Researcher: Which surface of the target does this nanobody cover?

Modeller: A patch spanning a helix, strands and nearby loops of a YmdB family metallophosphoesterase from Mycoplasmopsis felis. The structures and binding effects here are all computed predictions, not laboratory measurements.

Researcher: The target sequence is: MELKILFIGDIFGLPGIVTIEKHLQRIVKKHNIDFVIAQGENITGRKGLNELDYIRLTKAGINCFTMGNHVWANEDIYNFIHNSNVIRPLNIMSIYPGLGSKIFEIKNFRLRVSSLLGQTFNELLEPWKQTTSRFIYWCIWWN

The starting nanobody, numbered sequentially rather than by an antibody scheme, is: QVQLQESGGGLVQPGGSLRLSCAASGTSIDDSYFGWYRQAPGKERELVASIFSKYGKTYAESVEGRFTISRDNVKNTLYLQMNSLKPEDTAMYYCRDIYRMSWGQGTQVTVSS

This is the structural model for those sequences.
Amino acid sequence: MELKILFIGDIFGLPGIVTIEKHLQRIVKKHNIDFVIAQGENITGRKGLNELDYIRLTKAGINCFTMGNHVWANEDIYNFIHNSNVIRPLNIMSIYPGLGSKIFEIKNFRLRVSSLLGQTFNELLEPWKQTTSRFIYWCIWWN
Amino acid sequence: QVQLQESGGGLVQPGGSLRLSCAASGTSIDDSYFGWYRQAPGKERELVASIFSKYGKTYAESVEGRFTISRDNVKNTLYLQMNSLKPEDTAMYYCRDIYRMSWGQGTQVTVSS
């Protein structure tokens, strides 16, 4: 048994949304995709993500959104991040809302999706104690 | 005109079990994206479990291994089986049709300490 994961890079604004709506379902069916992850930080107004666009793209077939440094750019995120599959960076200060990592059960698999900021976005990072820095933007691993 | 009716809440001792039901009309459980949410006093509503595809589910880490989301397409009903209940599970539980942004009225779950 295999698990097929599609990752979609940046979706930029309305043209990006329309492209996903036109094509994603066909791609998912053709390749038997089991889980779709998208980078969601530039969707609404090309900076951030609001709930209406989140729902719209979820209907189009996206199961989970990883976010980067623009996660807070649209204030609507505070209204829905806790009740969504939006994954904000894990390695930011603990006062920020939402989750940096979530587990999804798909078929007989468990998939953990996490997002990480690299150190070039230091204003958001919680300093990691006494360790050599690594650039990790986001990762997916098997449990 | 989506209508979601939750039931099955109540008072239960720690370690006990409850099964919540959400009967849906005006929407189809198997054609939409459904989840269970909860809200404790003074806290924000949080996602507890959802079914996002035919074979895909997600759970809050605090309930993983204890709660099971399921559906019955014939009865058009969403379920949440809650086992090993803890006082911190005390909350109002809501069913949501996520695509239609529609909420049920909620059912209270109270776990006595």

With that as the reference, tell me whether Phe52Met + Gly56Ala + Arg96His + Met101Lys gains or loses affinity.

Modeller: It loses a great deal of predicted affinity, and no reliable pose emerges. In the reference, CDR2's Phe52 rests on target Phe35, Asn63, Phe104 and Ile106, while Gly56 hardly makes contact. In CDR3, Arg96 forms a salt bridge with target Glu51, and Met101 lies against the helix. Losing the bridge or putting a charge on that greasy helix could hurt, but the substitutions can't be separated.

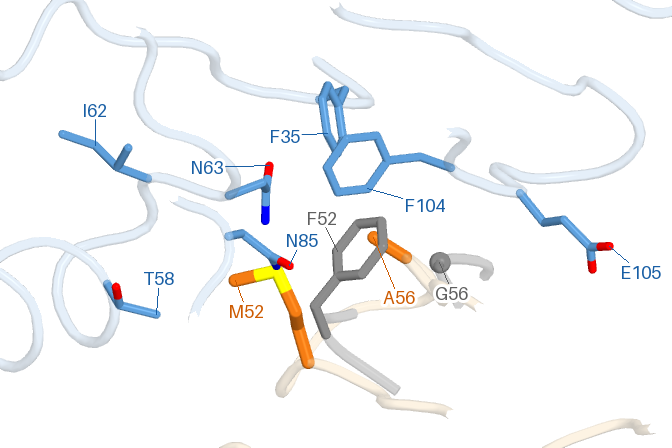
Phe52Met and Gly56Ala near target Phe35, Asn63 and Phe104, with old side chains gray, new ones orange and target residues blue. Throughout, dashed lines are the polar contacts of just the one model drawn; a bond that most other predictions lack is treated as absent in the text.

Researcher: If we make Tyr99Trp, do we lose affinity?

Modeller: No, we're predicted to gain it, and this becomes the reference. CDR3's Tyr99 lies against target Thr58 and Lys59. Tryptophan keeps both contacts and adds a hydrogen bond to that threonine, so its broader ring and NH donor seem to suit the helix.

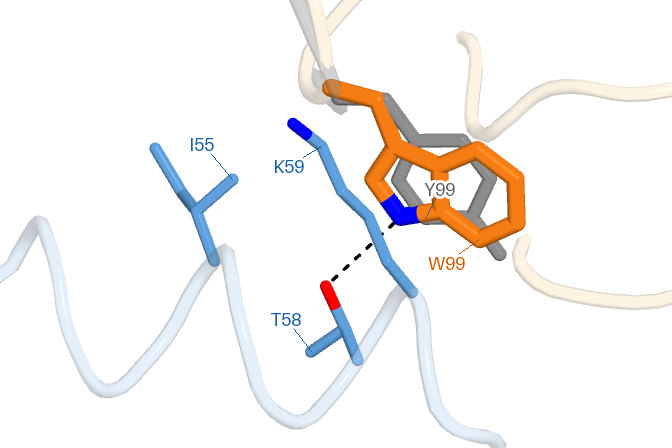
Tyr99Trp beside target Ile55, Thr58 and Lys59.

Researcher: Quick sanity check on Lys57Ser: gain, loss, or wash?

Modeller: A large predicted loss, with no trustworthy pose. CDR2's Lys57 makes a backbone-to-backbone hydrogen bond with target Glu105. Serine could make that too, so the contact doesn't explain the result.

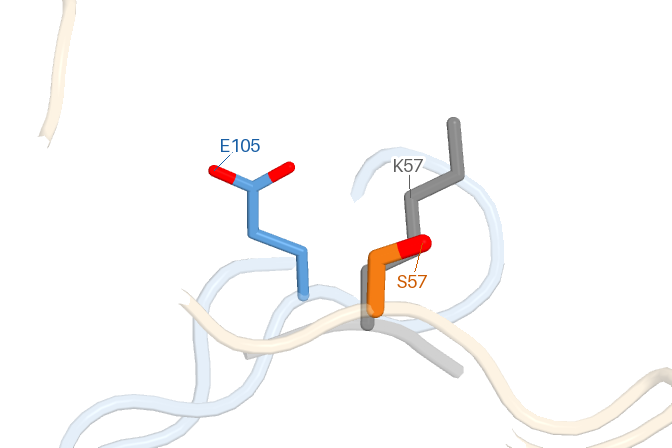
Lys57Ser, overlaid on the earlier design's pose, beside target Glu105.

Researcher: With Thr58Ser + Tyr59Ile + Ile98Leu, would the binder hold on more firmly?

Modeller: Yes, more firmly in the model, so all three carry forward. In CDR2, Ser58 trades threonine's contacts with target Lys102 and Ile103 for packing on Phe104, and Ile59 gives up tyrosine's contact with target Glu105. CDR3's Leu98 settles on target Ile55 and Thr58, where isoleucine only grazed Ile55. Framework Glu44 and Leu47 also reach target His82. The gain may reflect better seating overall.

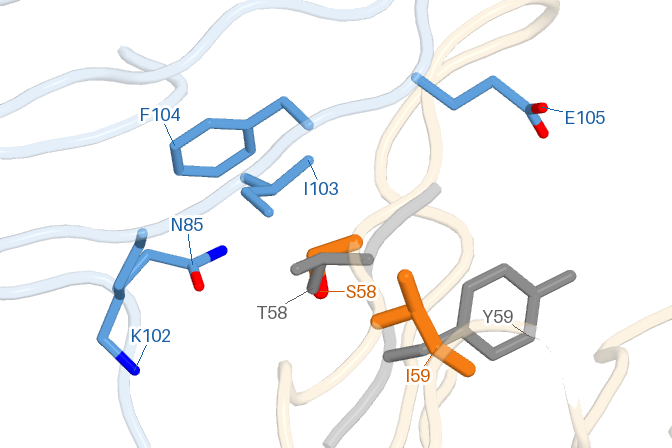
Thr58Ser and Tyr59Ile along target Lys102, Ile103, Phe104 and Glu105.

Researcher: Does Tyr33Arg + Tyr55Val + Gly56Val gain or lose affinity?

Modeller: It loses heavily in the prediction and can't be placed with confidence. CDR1's Tyr33 normally touches target Thr58 and hydrogen-bonds to Asn85, and CDR2's Tyr55 packs and pairs backbones with target Lys107. Arginine may be a poor stand-in for the Tyr33 ring, though either valine could also be responsible.

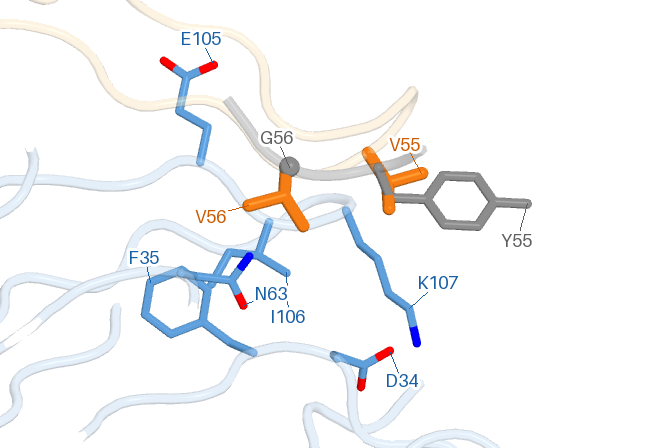
Tyr55Val and Gly56Val near target Phe35, Ile106 and Lys107.

Researcher: Would Lys54Arg + Tyr55Gly + Gly56Ile + Leu98Val cost us affinity?

Modeller: No, predicted affinity rises, making this the reference. Arg54 hydrogen-bonds to the backbone of target Ile33, where lysine had no stable partner. Gly55 gives up target Lys107, but Ile56 covers target Phe35 and Ile106, while binder Phe52 leaves Phe35 and Phe104. Val98 keeps only target Ile55. The new hydrogen bond and hydrophobic packing plausibly outweigh the losses, though no substitution is isolated.

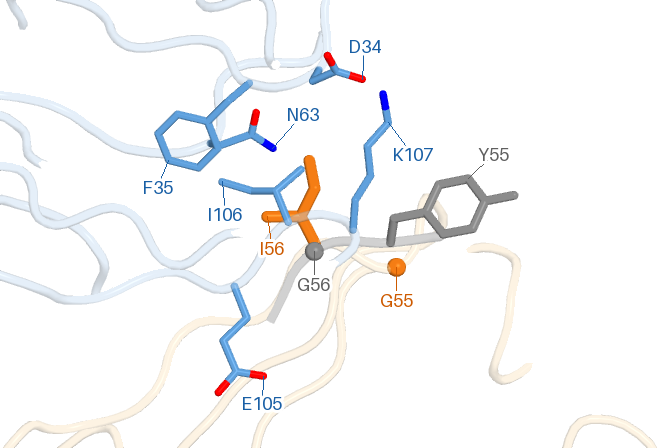
Gly56Ile and Tyr55Gly near target Phe35, Ile106 and Lys107.

Researcher: Gly55Asp + Ile56Asn + Ile59Val + Met101Leu: gain, loss, or wash?

Modeller: A large computed loss. Asp55 brings negative charge near target Glu105. Asn56 retains isoleucine's packing and bonds to the backbone of target Asp34, and Leu101 still meets target Ile55. In the current reference, Ile59 pairs backbones with target Ile103 and leans on Glu105, and Val59 loses both. Charge repulsion or that loosened strand could be the cause.

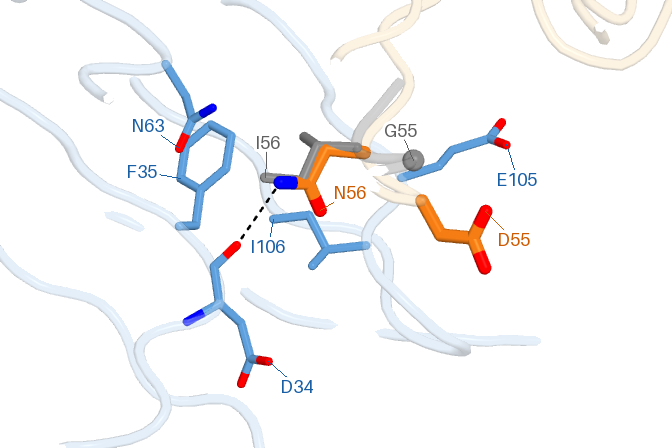
Ile56Asn and Gly55Asp near target Asp34, Phe35, Glu105 and Ile106.

Researcher: Would Arg54Tyr + Lys57Ile + Ser58Phe + Arg96Leu give a firmer hold?

Modeller: No, a much weaker one is predicted. Ile57 keeps the backbone bond to target Glu105 and adds packing, while Phe58 reaches target Lys102 as well as Phe104. But Tyr54 swaps the bond to target Ile33 for one to Asn63, and Leu96 can't form the salt bridge with target Glu51. The extra packing apparently doesn't make up for what is lost.

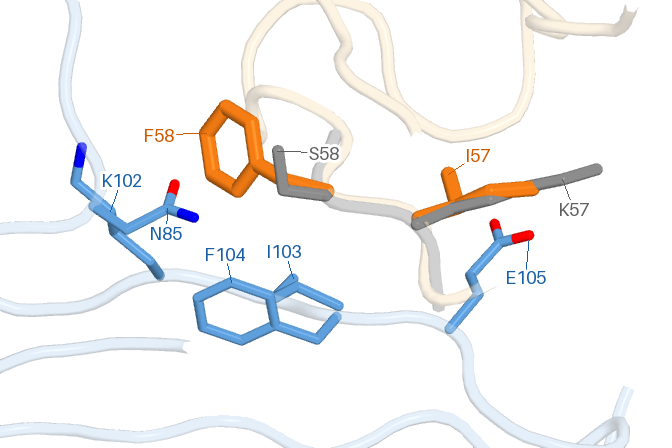
Ser58Phe and Lys57Ile along target Lys102, Phe104 and Glu105.

Researcher: Tell me which way affinity moves with Tyr33Phe + Arg54His + Ile59Met.

Modeller: It's predicted to fall. Phe33 still touches target Thr58 but has no hydroxyl to bond with Asn85. The shorter His54 loses target Ile33, and Met59 keeps the backbone pairing with target Ile103 but not the Glu105 contact. Each gives something up, so the cost may be shared.

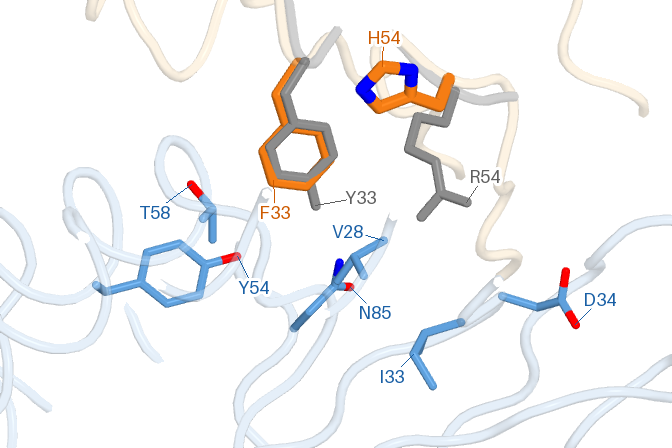
Tyr33Phe and Arg54His with target Ile33, Thr58 and Asn85.

Researcher: If we make Ile56Asn alone, do we lose affinity?

Modeller: No, modelled affinity is about the same, and the reference stays. Asparagine leaves target Phe35, keeps Ile106 and hydrogen-bonds to the Asp34 backbone, seemingly an even trade. The earlier drop with Asn56 therefore probably involves its companion substitutions.

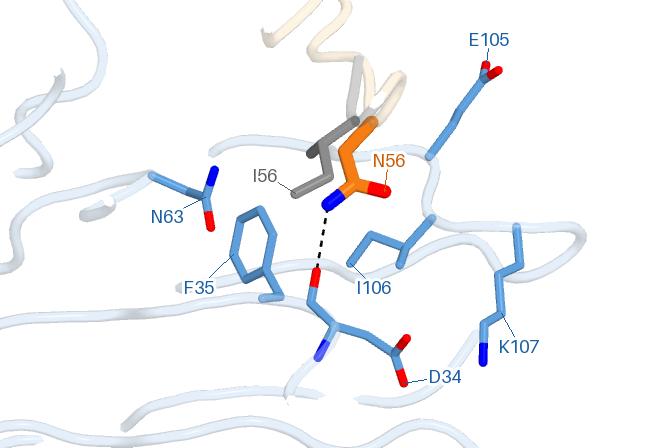
Ile56Asn near target Asp34, Phe35 and Ile106.

Researcher: And Phe52Met alone: gain, loss, or wash?

Modeller: A predicted wash, so Phe52 remains. Here phenylalanine rests only on target Asn63, and flexible methionine covers both that and Phe104. An aromatic ring seems unnecessary in this reference, though it makes more contacts in the starting design.

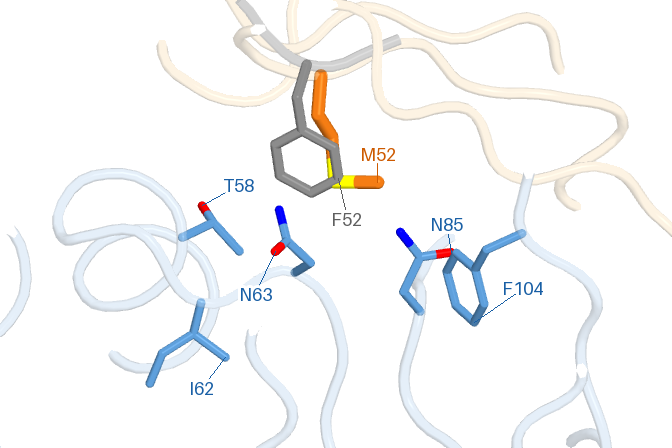
Phe52Met near target Asn63 and Phe104.

Researcher: Would the binder grip more firmly with Tyr33Phe + Ile59Met + Arg96Gly?

Modeller: No, far less firmly, by prediction. Phe33 and Met59 again lose their contacts with target Asn85 and Glu105, and Gly96 removes the bridge to target Glu51. The same pair fares less badly alongside Arg54His, which suggests that losing Arg96 is especially costly.

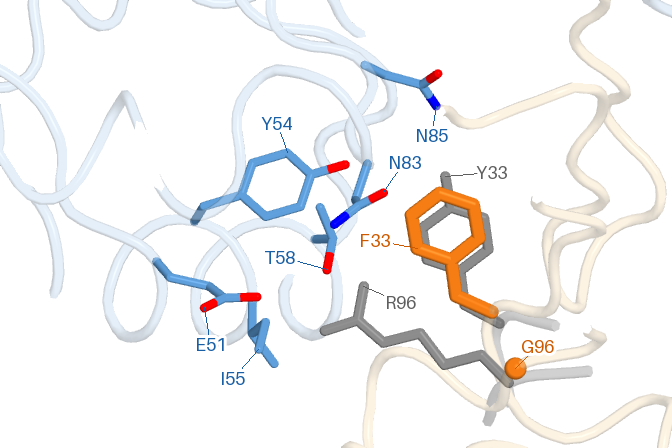
Tyr33Phe and Arg96Gly with target Glu51, Thr58 and Asn85.

Researcher: Does Tyr33Leu + Phe52Asn + Ile59Tyr gain affinity or lose it?

Modeller: It loses predicted affinity. Leu33 keeps target Thr58 but can't bond to Asn85, and the small, polar Asn52 only brushes target Asn63. Tyr59 holds the backbone pairing but leaves target Glu105. Binder Ser50 and Ser58 pick up hydrogen bonds to target Asn85, apparently without compensating.

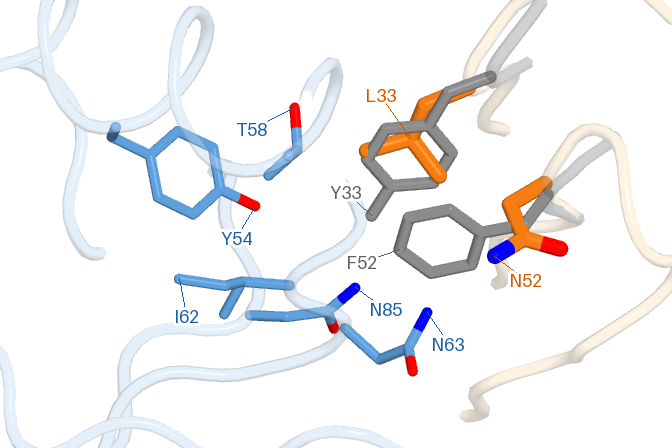
Tyr33Leu and Phe52Asn near target Thr58, Asn63 and Asn85.

Researcher: Do we lose affinity with Val98Tyr?

Modeller: Yes, computed affinity falls. Valine touches only target Ile55, whereas tyrosine also reaches Glu51, Tyr54 and Ser84, hydrogen-bonding to the glutamate. Yet framework Glu44 loses target His82, and Leu47 loses Ser84. The bulky ring may shift the binder's seating, so more local contact need not help.

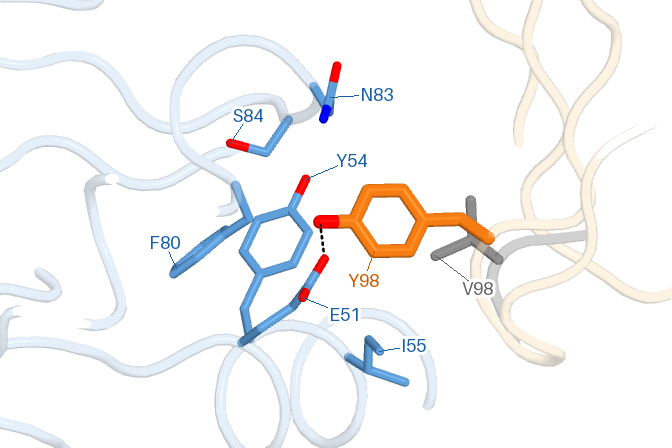
Val98Tyr among target Glu51, Tyr54, Ile55 and Ser84.

Researcher: Quick check on Arg54Gly + Ile59Tyr + Met101Gln: gain, loss, or wash?

Modeller: A predicted loss. Gly54 has no side chain to reach target Ile33, and Tyr59 only skims target Ile103 and Glu105, losing the backbone pairing. Gln101 still meets target Ile55, though it is more polar than methionine. The weakened CDR2 contacts are a plausible cause.

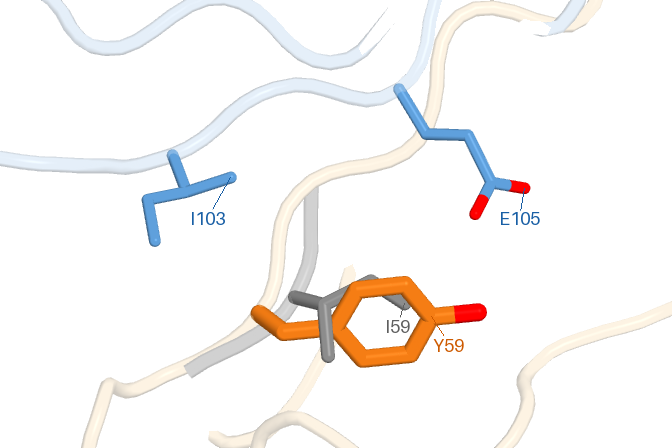
Ile59Tyr beside target Ile103 and Glu105.

Researcher: Which design comes out best overall?

Modeller: The reference from step six, which has a confidently modelled interface and is predicted to bind far better than the start. It carries Lys54Arg + Tyr55Gly + Gly56Ile + Thr58Ser + Tyr59Ile + Ile98Val + Tyr99Trp.

Its sequence is: QVQLQESGGGLVQPGGSLRLSCAASGTSIDDSYFGWYRQAPGKERELVASIFSRGIKSIAESVEGRFTISRDNVKNTLYLQMNSLKPEDTAMYYCRDVWRMSWGQGTQVTVSS

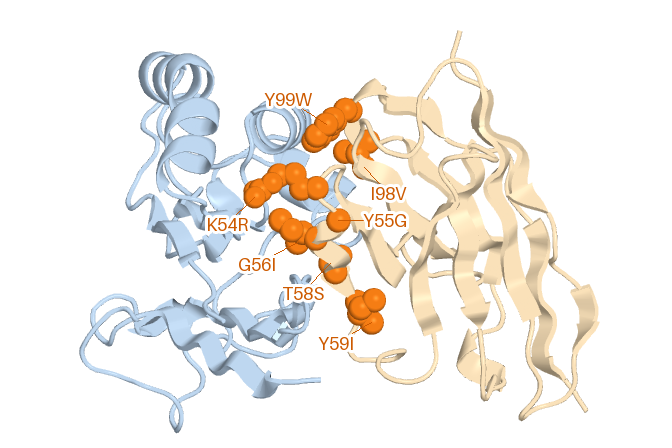
The final complex, with the target pale blue, the binder pale orange and side chains that differ from the start as orange spheres.

Researcher: So what does this target want from a binder?

Modeller: Against its helix, the predictions favor tryptophan at binder position 99, a modest aliphatic residue at 98, and Arg96 to pair with target Glu51. Along its strand, they favor backbone pairing through binder Lys57 and Ile59, with a small Ser58 between them. Binder Tyr33 and Arg54 supply hydrogen bonds to target Asn85 and Ile33, while framework Glu61 and Glu64 pair with target Arg112 and Arg110. Binder position 52 accepts phenylalanine or methionine, and 56 accepts isoleucine or asparagine.

The predictions argue against serine at 57 and tyrosine at 98, each unfavorable alone. They also favor keeping Tyr33, Arg54, Ile59 and Arg96, since every variant replacing one of them fares worse, although that evidence comes only from combined substitutions.